Scientist: The target is a DUF305 domain-containing protein from Pseudomonadota: MSLKILALAATLALSATPLFAEDAQMDMSKPMGDHSASSHAFAEANAKMHKDMMLKYSGDTDVDFVRGMIPHHQGAIDMAKIELQYGKDPEIRKLAEAVIKAQEAEIADMQAWLKAHGK

The starting design is a nanobody: QVQLVESGGGLAKPGGSLRLSCVATGTTRPLQLAGWYRQAPGKDRELVAEIFLTGIKFYADSVKGRFTISRDDAKNAVYLQMSDLKSEDTAVYYCNIYIPKPGSSPYDFDDYWGQGTRVTVSS

Backbone model:
């Protein structure tokens, strides 16, 4: 009689599905792997970019492309700035500077296009 | 303040050429987007050509292969080279530019329009 009651309690413990479901979830704002300041900065930049790219699409392909590409480019700029803050390799630092310059220019063109076309 | 000085219009024969110029005065800020619109008698204003600060260009289908847009950023100028002119190119041509607002986001722009320059193509 008491063993059957313990077996039923053990069965309820085996139904801890919420614990396995919680283990499957990933916090996109936390880094995978290392947890240093630069790893947190990259994870935060990536999470912000994905949030800003969650657009309600208009069905106008040109507008939807431009509106999505602006935050995508901002994410690349943010990551390049993290490289310039923490990175030490002079060749990759030079590449990061070029990324910032080129993509800031493209964002400005896309923003001007939106204004010119009433968007 | 910012003003657009347009020049280079006038009379041309079919098959001839003209070069329009538009110079932005009163600013040192870059011309982020610059272009030419035209308005023929009894018609709506239409985009002819535009050029972005990155050098990307757009042309209306009616002028592709005949017109060339270019820019000189040291002079804050935009140019429209018109070749193989046709009677349907007869219009008033307007320069239009977008310039970053001072003291604002670099992605916030004011737009400016020239007064217009007349192009007449007739035999």
């Amino acid at each position: 009689m008491s063993l059957k009651i313990l077996a039923l309690a053990a069965t309820l413990a085996l139904s801890a599905t919420p614990l396995f479901a919680e283990d499957a979830q990933m916090d996109m704002s936390k880094p995978m792997g290392d947890h240093s300041a630069s790893s947190h900065a990259f994870a935060e930049a990536n999470a912000k970019m994905h949030k800003d790219m969650m657009l309600k699409y208009s069905g106008d392909t040109d507008v939807d492309f431009v509106r999505g590409m602006i935050p995508h480019h901002q994410g690349a700029i943010d990551m390049a700035k993290i490289e310039l803050q923490y990175g030490k390799d002079p060749e990759i630092r030079k590449l990061a500077e070029a990324v910032i310059k080129a993509q800031e220019a493209e964002i400005a063109d896309m923003q001007a296009w939106l204004k010119a076309h009433g968007k | 303040q910012v003003q657009l000085v347009e020049s280079g219009g006038g009379l041309a024969k079919p098959g001839g050429s003209l070069r329009l110029s538009c110079v932005a005065t009163g600013t040192t800020r870059p011309l982020q987007l610059a272009g030419w619109y035209r308005q023929a008698p009894g018609k709506d204003r239409e985009l002819v050509a535009e050029i972005f600060l990155t050098g990307i260009k757009f042309y209306a289908d009616s002028v592709k292969g005949r017109f060339t847009i270019s820019r000189d950023d040291a002079k804050n100028a935009v140019y429209l080279q018109m070749s193989d002119l046709k009677s349907e190119d007869t219009a008033v041509y307007y320069c239009n530019i977008y310039i970053p607002k001072p003291g604002s986001s670099p992605y916030d722009f004011d737009d400016y329009w020239g007064q217009g320059t007349r192009v007449t193509v007739s035999s």

Numbering each chain sequentially, with no antibody scheme, how does the binder sit?

Colleague: It lies along a target helix. In CDR1, Gln32 touches target Ala108 and Ala112 and hydrogen-bonds to Asp109, while Leu33 meets Ala112. In CDR2, Phe52 rests on target Asp109 and Trp113, and Thr54 hydrogen-bonds to Asp109. CDR3's Tyr98, Tyr107 and Phe109 cover the target from Ile107 to Ala116, with binder Lys101 near the like-charged target Lys115. All structures and binding effects here are computed predictions, not experimental findings.

Scientist: What happens with phenylalanine 52 to tyrosine and phenylalanine 109 to lysine?

Colleague: Predicted binding is much weaker, with no reliable pose. Binder Phe109 covers target Ala108, Gln111 and Ala112, so a charged replacement may suit that patch poorly, though the added hydroxyl at 52 could contribute.

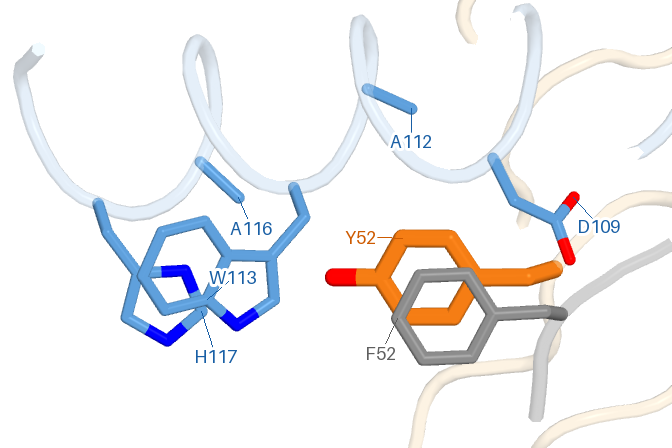
Phenylalanine 52 to tyrosine near target Asp109 and Trp113, with the old side chain gray, the new orange and target residues blue. These views use one predicted model apiece and draw its polar contacts as dashes; some don't hold up in repeat predictions, and the text doesn't count them.

Scientist: And aspartate 110 to glutamate with aspartate 111 to glycine, in CDR3?

Colleague: The pair is predicted to be beneficial and becomes the baseline. Binder Asp111 only grazes target Lys115, and neither new residue makes steady contact, so the contacts don't explain the gain.

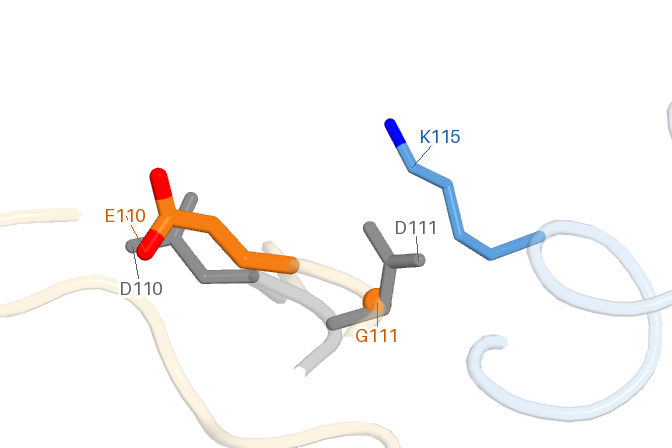
Aspartate 110 to glutamate and aspartate 111 to glycine, with target Lys115.

Scientist: How about leucine 33 to methionine, phenylalanine 52 to histidine and threonine 54 to asparagine?

Colleague: Together they are predicted to be strongly deleterious. No dependable pose emerges. A more polar ring beside target Trp113, or disturbed hydrogen bonding to Asp109, could be responsible, but the swaps can't be separated.

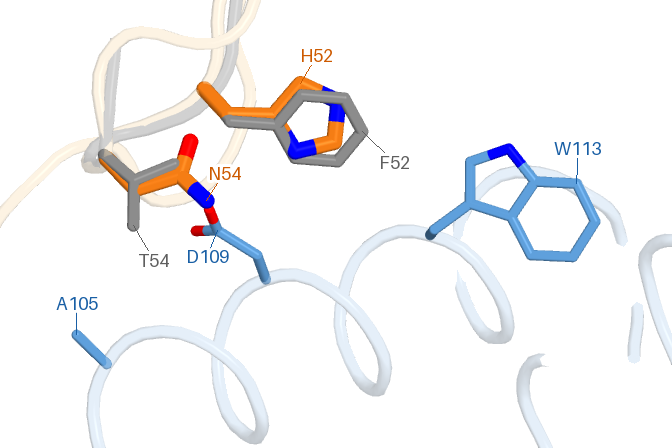
Phenylalanine 52 to histidine and threonine 54 to asparagine, overlaid on the baseline pose with target Ala105, Asp109 and Trp113.

Scientist: The next round has glutamine 32 to tyrosine and, in CDR2, glutamate 50 to serine.

Colleague: Predicted binding is weaker. Tyr32 still touches target Ala108 but loses Ala112 and the hydrogen bond to Asp109. Ser50 gives up glutamate's faint contact with target Trp113 and His117. New contacts, from binder Leu53's backbone to Asp109 and from Thr54 to target Glu106, apparently don't compensate.

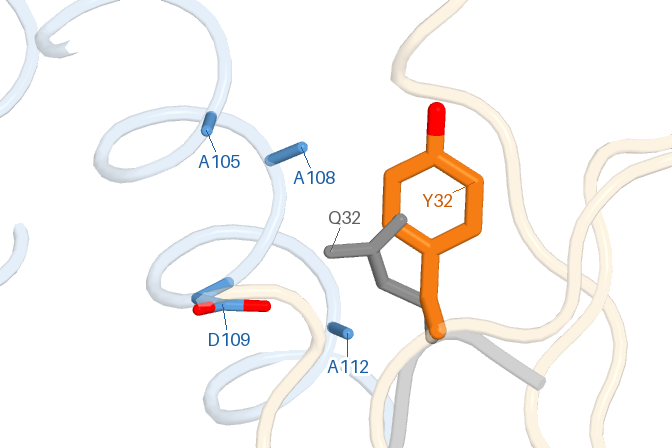
Glutamine 32 to tyrosine, with target Ala108, Asp109 and Ala112.

Scientist: What about leucine 33 to methionine with tyrosine 98 to valine?

Colleague: That is predicted to be deleterious. Yet Met33 adds target Ala116, Val98 adds Ala112 while keeping Lys115 and Ala116, and binder Glu50 hydrogen-bonds to target His117. The contacts don't account for the loss; perhaps valine covers the surface less well than a ring.

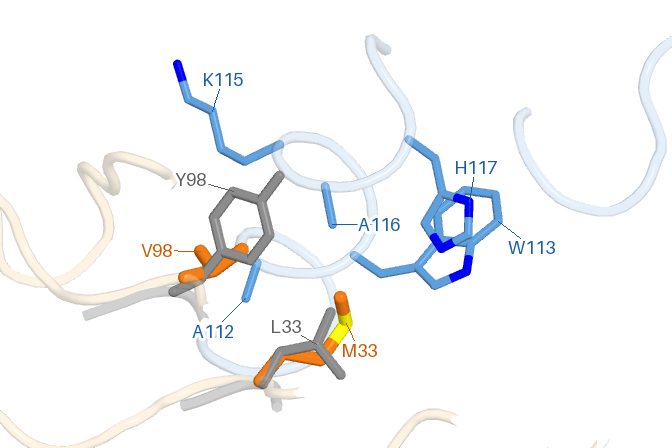
Leucine 33 to methionine and tyrosine 98 to valine, with target Ala112, Lys115 and Ala116.

Scientist: Suppose we combine phenylalanine 52 to tyrosine, tyrosine 107 to phenylalanine and phenylalanine 109 to tyrosine.

Colleague: Predicted binding comes out far weaker. All three rings keep their neighbours, and binder Tyr109 now hydrogen-bonds to the backbone of target Ala108. Burying a hydroxyl costs it its bonds to water, which might matter, but the contacts offer no clear explanation.

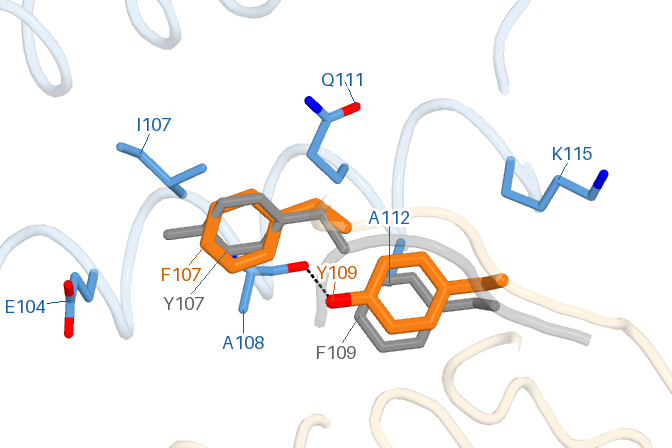
Tyrosine 107 to phenylalanine and phenylalanine 109 to tyrosine, with target Ile107, Ala108, Gln111 and Ala112.

Scientist: And glutamine 32 to leucine with tyrosine 107 to tryptophan?

Colleague: This round is predicted to be highly deleterious, and its pose is uncertain. Leucine's side chain can't hydrogen-bond to target Asp109, and tryptophan may be too bulky where tyrosine meets target Ile107, Ala108 and Gln111.

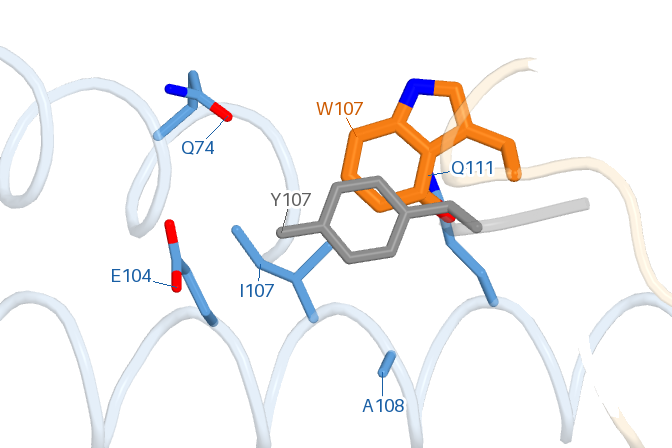
Tyrosine 107 to tryptophan, with target Ile107, Ala108 and Gln111.

Scientist: In CDR2, what do phenylalanine 52 to methionine and leucine 53 to arginine do?

Colleague: Predicted binding is stronger, and both join the baseline. Met52 keeps the packing against target Asp109 and Trp113, so a ring isn't required there. Where Leu53 only brushes Asp109, Arg53 forms a backbone hydrogen bond, and binder Glu50 gains one to target His117. Flexible methionine may let the loop settle, and arginine's charge may suit the acidic surroundings, though no salt bridge appears.

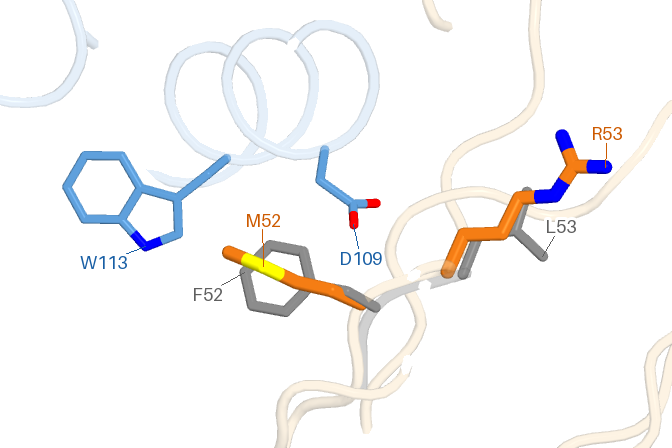
Phenylalanine 52 to methionine and leucine 53 to arginine, with target Asp109 and Trp113.

Scientist: From there, glutamate 50 to tryptophan with tyrosine 107 to threonine?

Colleague: Much weaker binding is predicted, without a trustworthy pose. Tryptophan replaces the carboxylate that bonds to target His117, and threonine is probably too short to span target Ile107, Ala108 and Gln111.

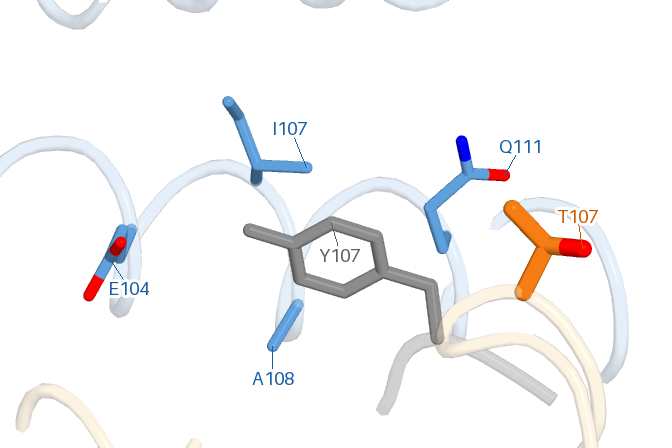
Tyrosine 107 to threonine, with target Ile107, Ala108 and Gln111.

Scientist: Take glutamine 32 to threonine, tyrosine 107 to leucine and phenylalanine 109 to tyrosine.

Colleague: The combination is predicted to be severely deleterious. The binder can't be placed with confidence. All three original side chains touch target Ala108, so reshaping them together may spoil the fit around it.

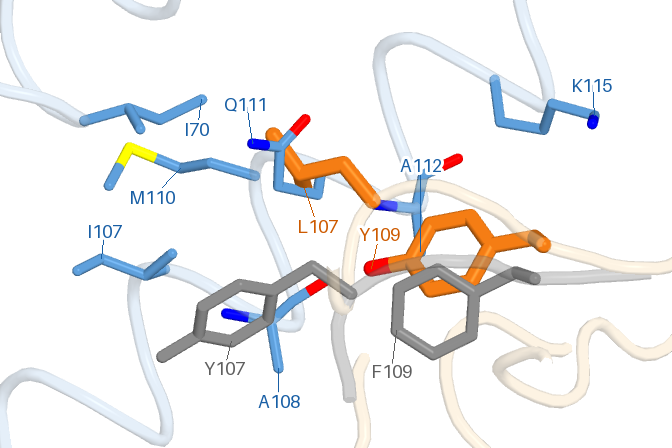
Tyrosine 107 to leucine and phenylalanine 109 to tyrosine, superimposed on the baseline pose with target Ile107, Ala108, Gln111 and Ala112.

Scientist: Within CDR1, how do glutamine 32 to leucine and leucine 33 to tyrosine fare?

Colleague: Predicted binding is far weaker, and no convincing pose is found. Position 32 again lacks a polar group for target Asp109, while a ring at 33 may crowd target Ala112.

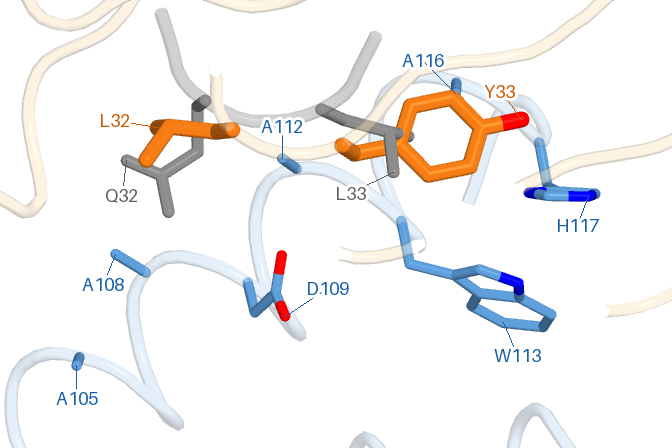
Glutamine 32 to leucine and leucine 33 to tyrosine, with target Ala108, Asp109 and Ala112.

Scientist: And tyrosine 98 to asparagine with tyrosine 107 to phenylalanine?

Colleague: They are predicted to be very deleterious. Asn98 loses target Lys115 and scarcely reaches Ala116, whereas Phe107 keeps its contacts and Leu33 picks up target Trp113. That points toward lost packing at 98, without clearing the missing hydroxyl at 107.

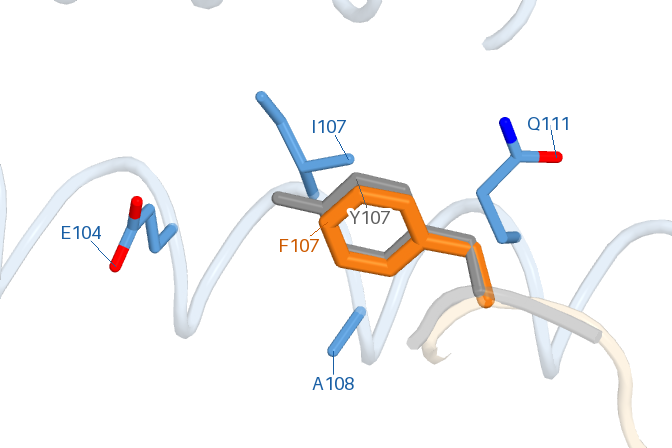
Tyrosine 107 to phenylalanine, with target Ile107, Ala108 and Gln111.

Scientist: What of glutamine 32 to threonine with leucine 33 to methionine?

Colleague: Binding is predicted to be much weaker, with the pose unresolved. Threonine is polar but may not reach target Asp109, and methionine changes the shape against Ala112.

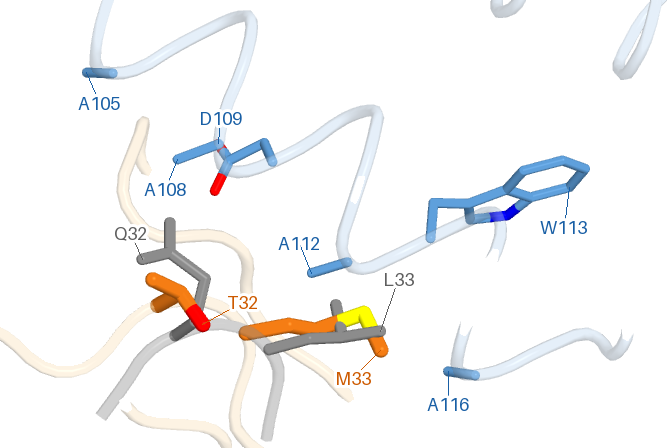
Glutamine 32 to threonine and leucine 33 to methionine, with target Ala108, Asp109 and Ala112.

Scientist: Then glutamate 50 to glutamine and tyrosine 98 to alanine?

Colleague: That pair is predicted to be strongly deleterious and gives no credible pose. Glutamine removes the charge facing target His117, and alanine probably leaves Lys115 and Ala116 uncovered.

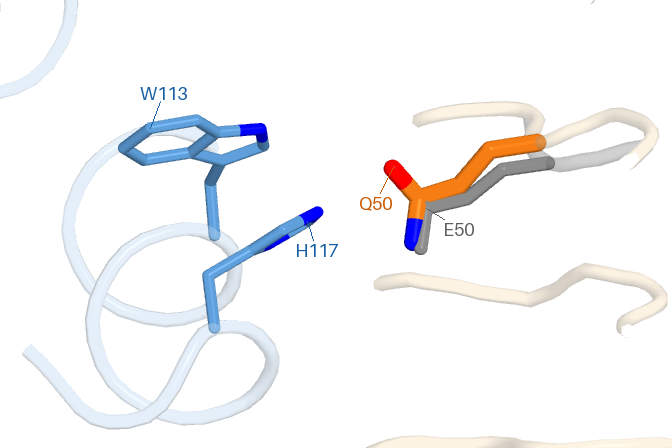
Glutamate 50 to glutamine, with target Trp113 and His117.

Scientist: How does a round with tyrosine 98 to glycine and tyrosine 107 to arginine go?

Colleague: Predicted binding is far weaker, again with no settled pose. Both rings are gone: glycine has no side chain to pack, and arginine's charge may sit poorly against target Ile107 and Ala108.

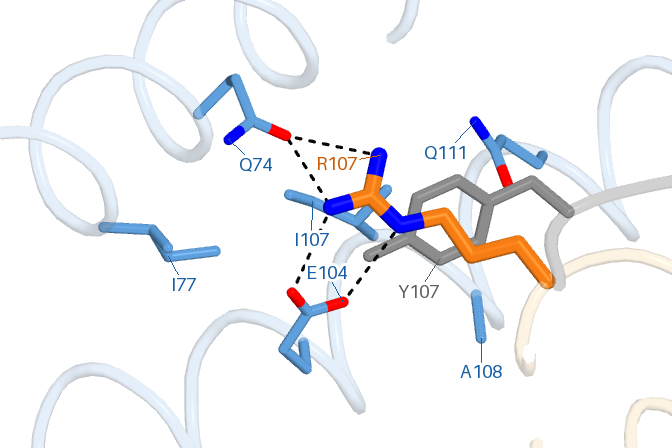
Tyrosine 107 to arginine, with target Glu104, Ile107 and Ala108.

Scientist: What about leucine 31 to isoleucine in CDR1, with lysine 101 to alanine and proline 106 to lysine in CDR3?

Colleague: These are predicted to be beneficial and are carried forward. None of the old residues touches the target steadily in the baseline, nor does Ile31 or Ala101. Lys106, however, forms a salt bridge with target Glu104, and binder Asp108 gains one with target Lys115. Charge pairing plausibly explains the gain, though no swap is isolated.

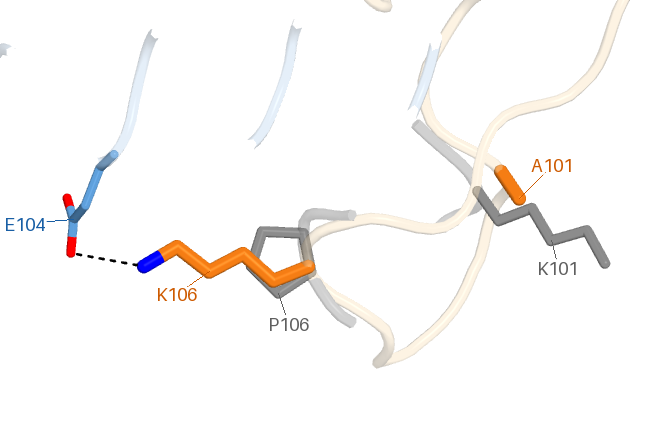
Lysine 101 to alanine and proline 106 to lysine, with target Glu104.

Scientist: Which design is best overall?

Colleague: That last one, carrying Ile31, Met52, Arg53, Ala101, Lys106, Glu110 and Gly111. Its predicted binding is far stronger than the start's, with moderate confidence in the interface. Its sequence is: QVQLVESGGGLAKPGGSLRLSCVATGTTRPIQLAGWYRQAPGKDRELVAEIMRTGIKFYADSVKGRFTISRDDAKNAVYLQMSDLKSEDTAVYYCNIYIPAPGSSKYDFEGYWGQGTRVTVSS

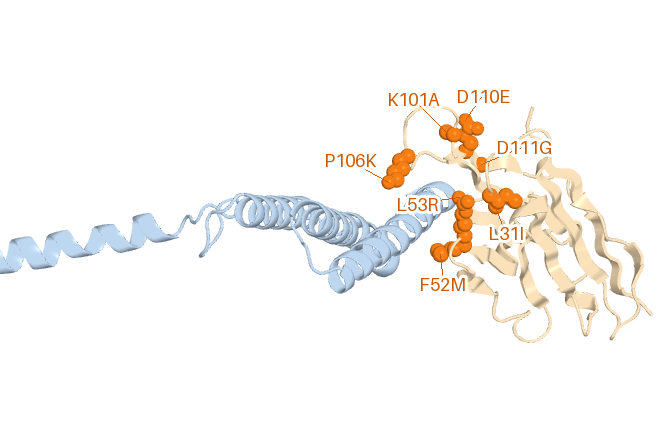
The final complex, with the target pale blue, the binder pale orange and side chains that differ from the start as orange spheres.

Scientist: So what does this target want from a binder?

Colleague: The predictions favor close packing over the helix's alanines, from binder Leu33, Tyr98, Tyr107 and Phe109, with a nonpolar side chain such as Met52 against target Trp113. They favor hydrogen bonds to target Asp109 from Gln32, Thr54 and the backbone of Arg53, and to target His117 from Glu50. At the edges they favor complementary charges: binder Lys106 for target Glu104, and binder Asp108 for target Lys115.

They disfavor shrinking Tyr98, replacing Gln32, Leu33 or Tyr107, and adding charge or a hydroxyl at binder position 109. Since the swaps all come in groups, those warnings are firmer for the combinations than for any single residue.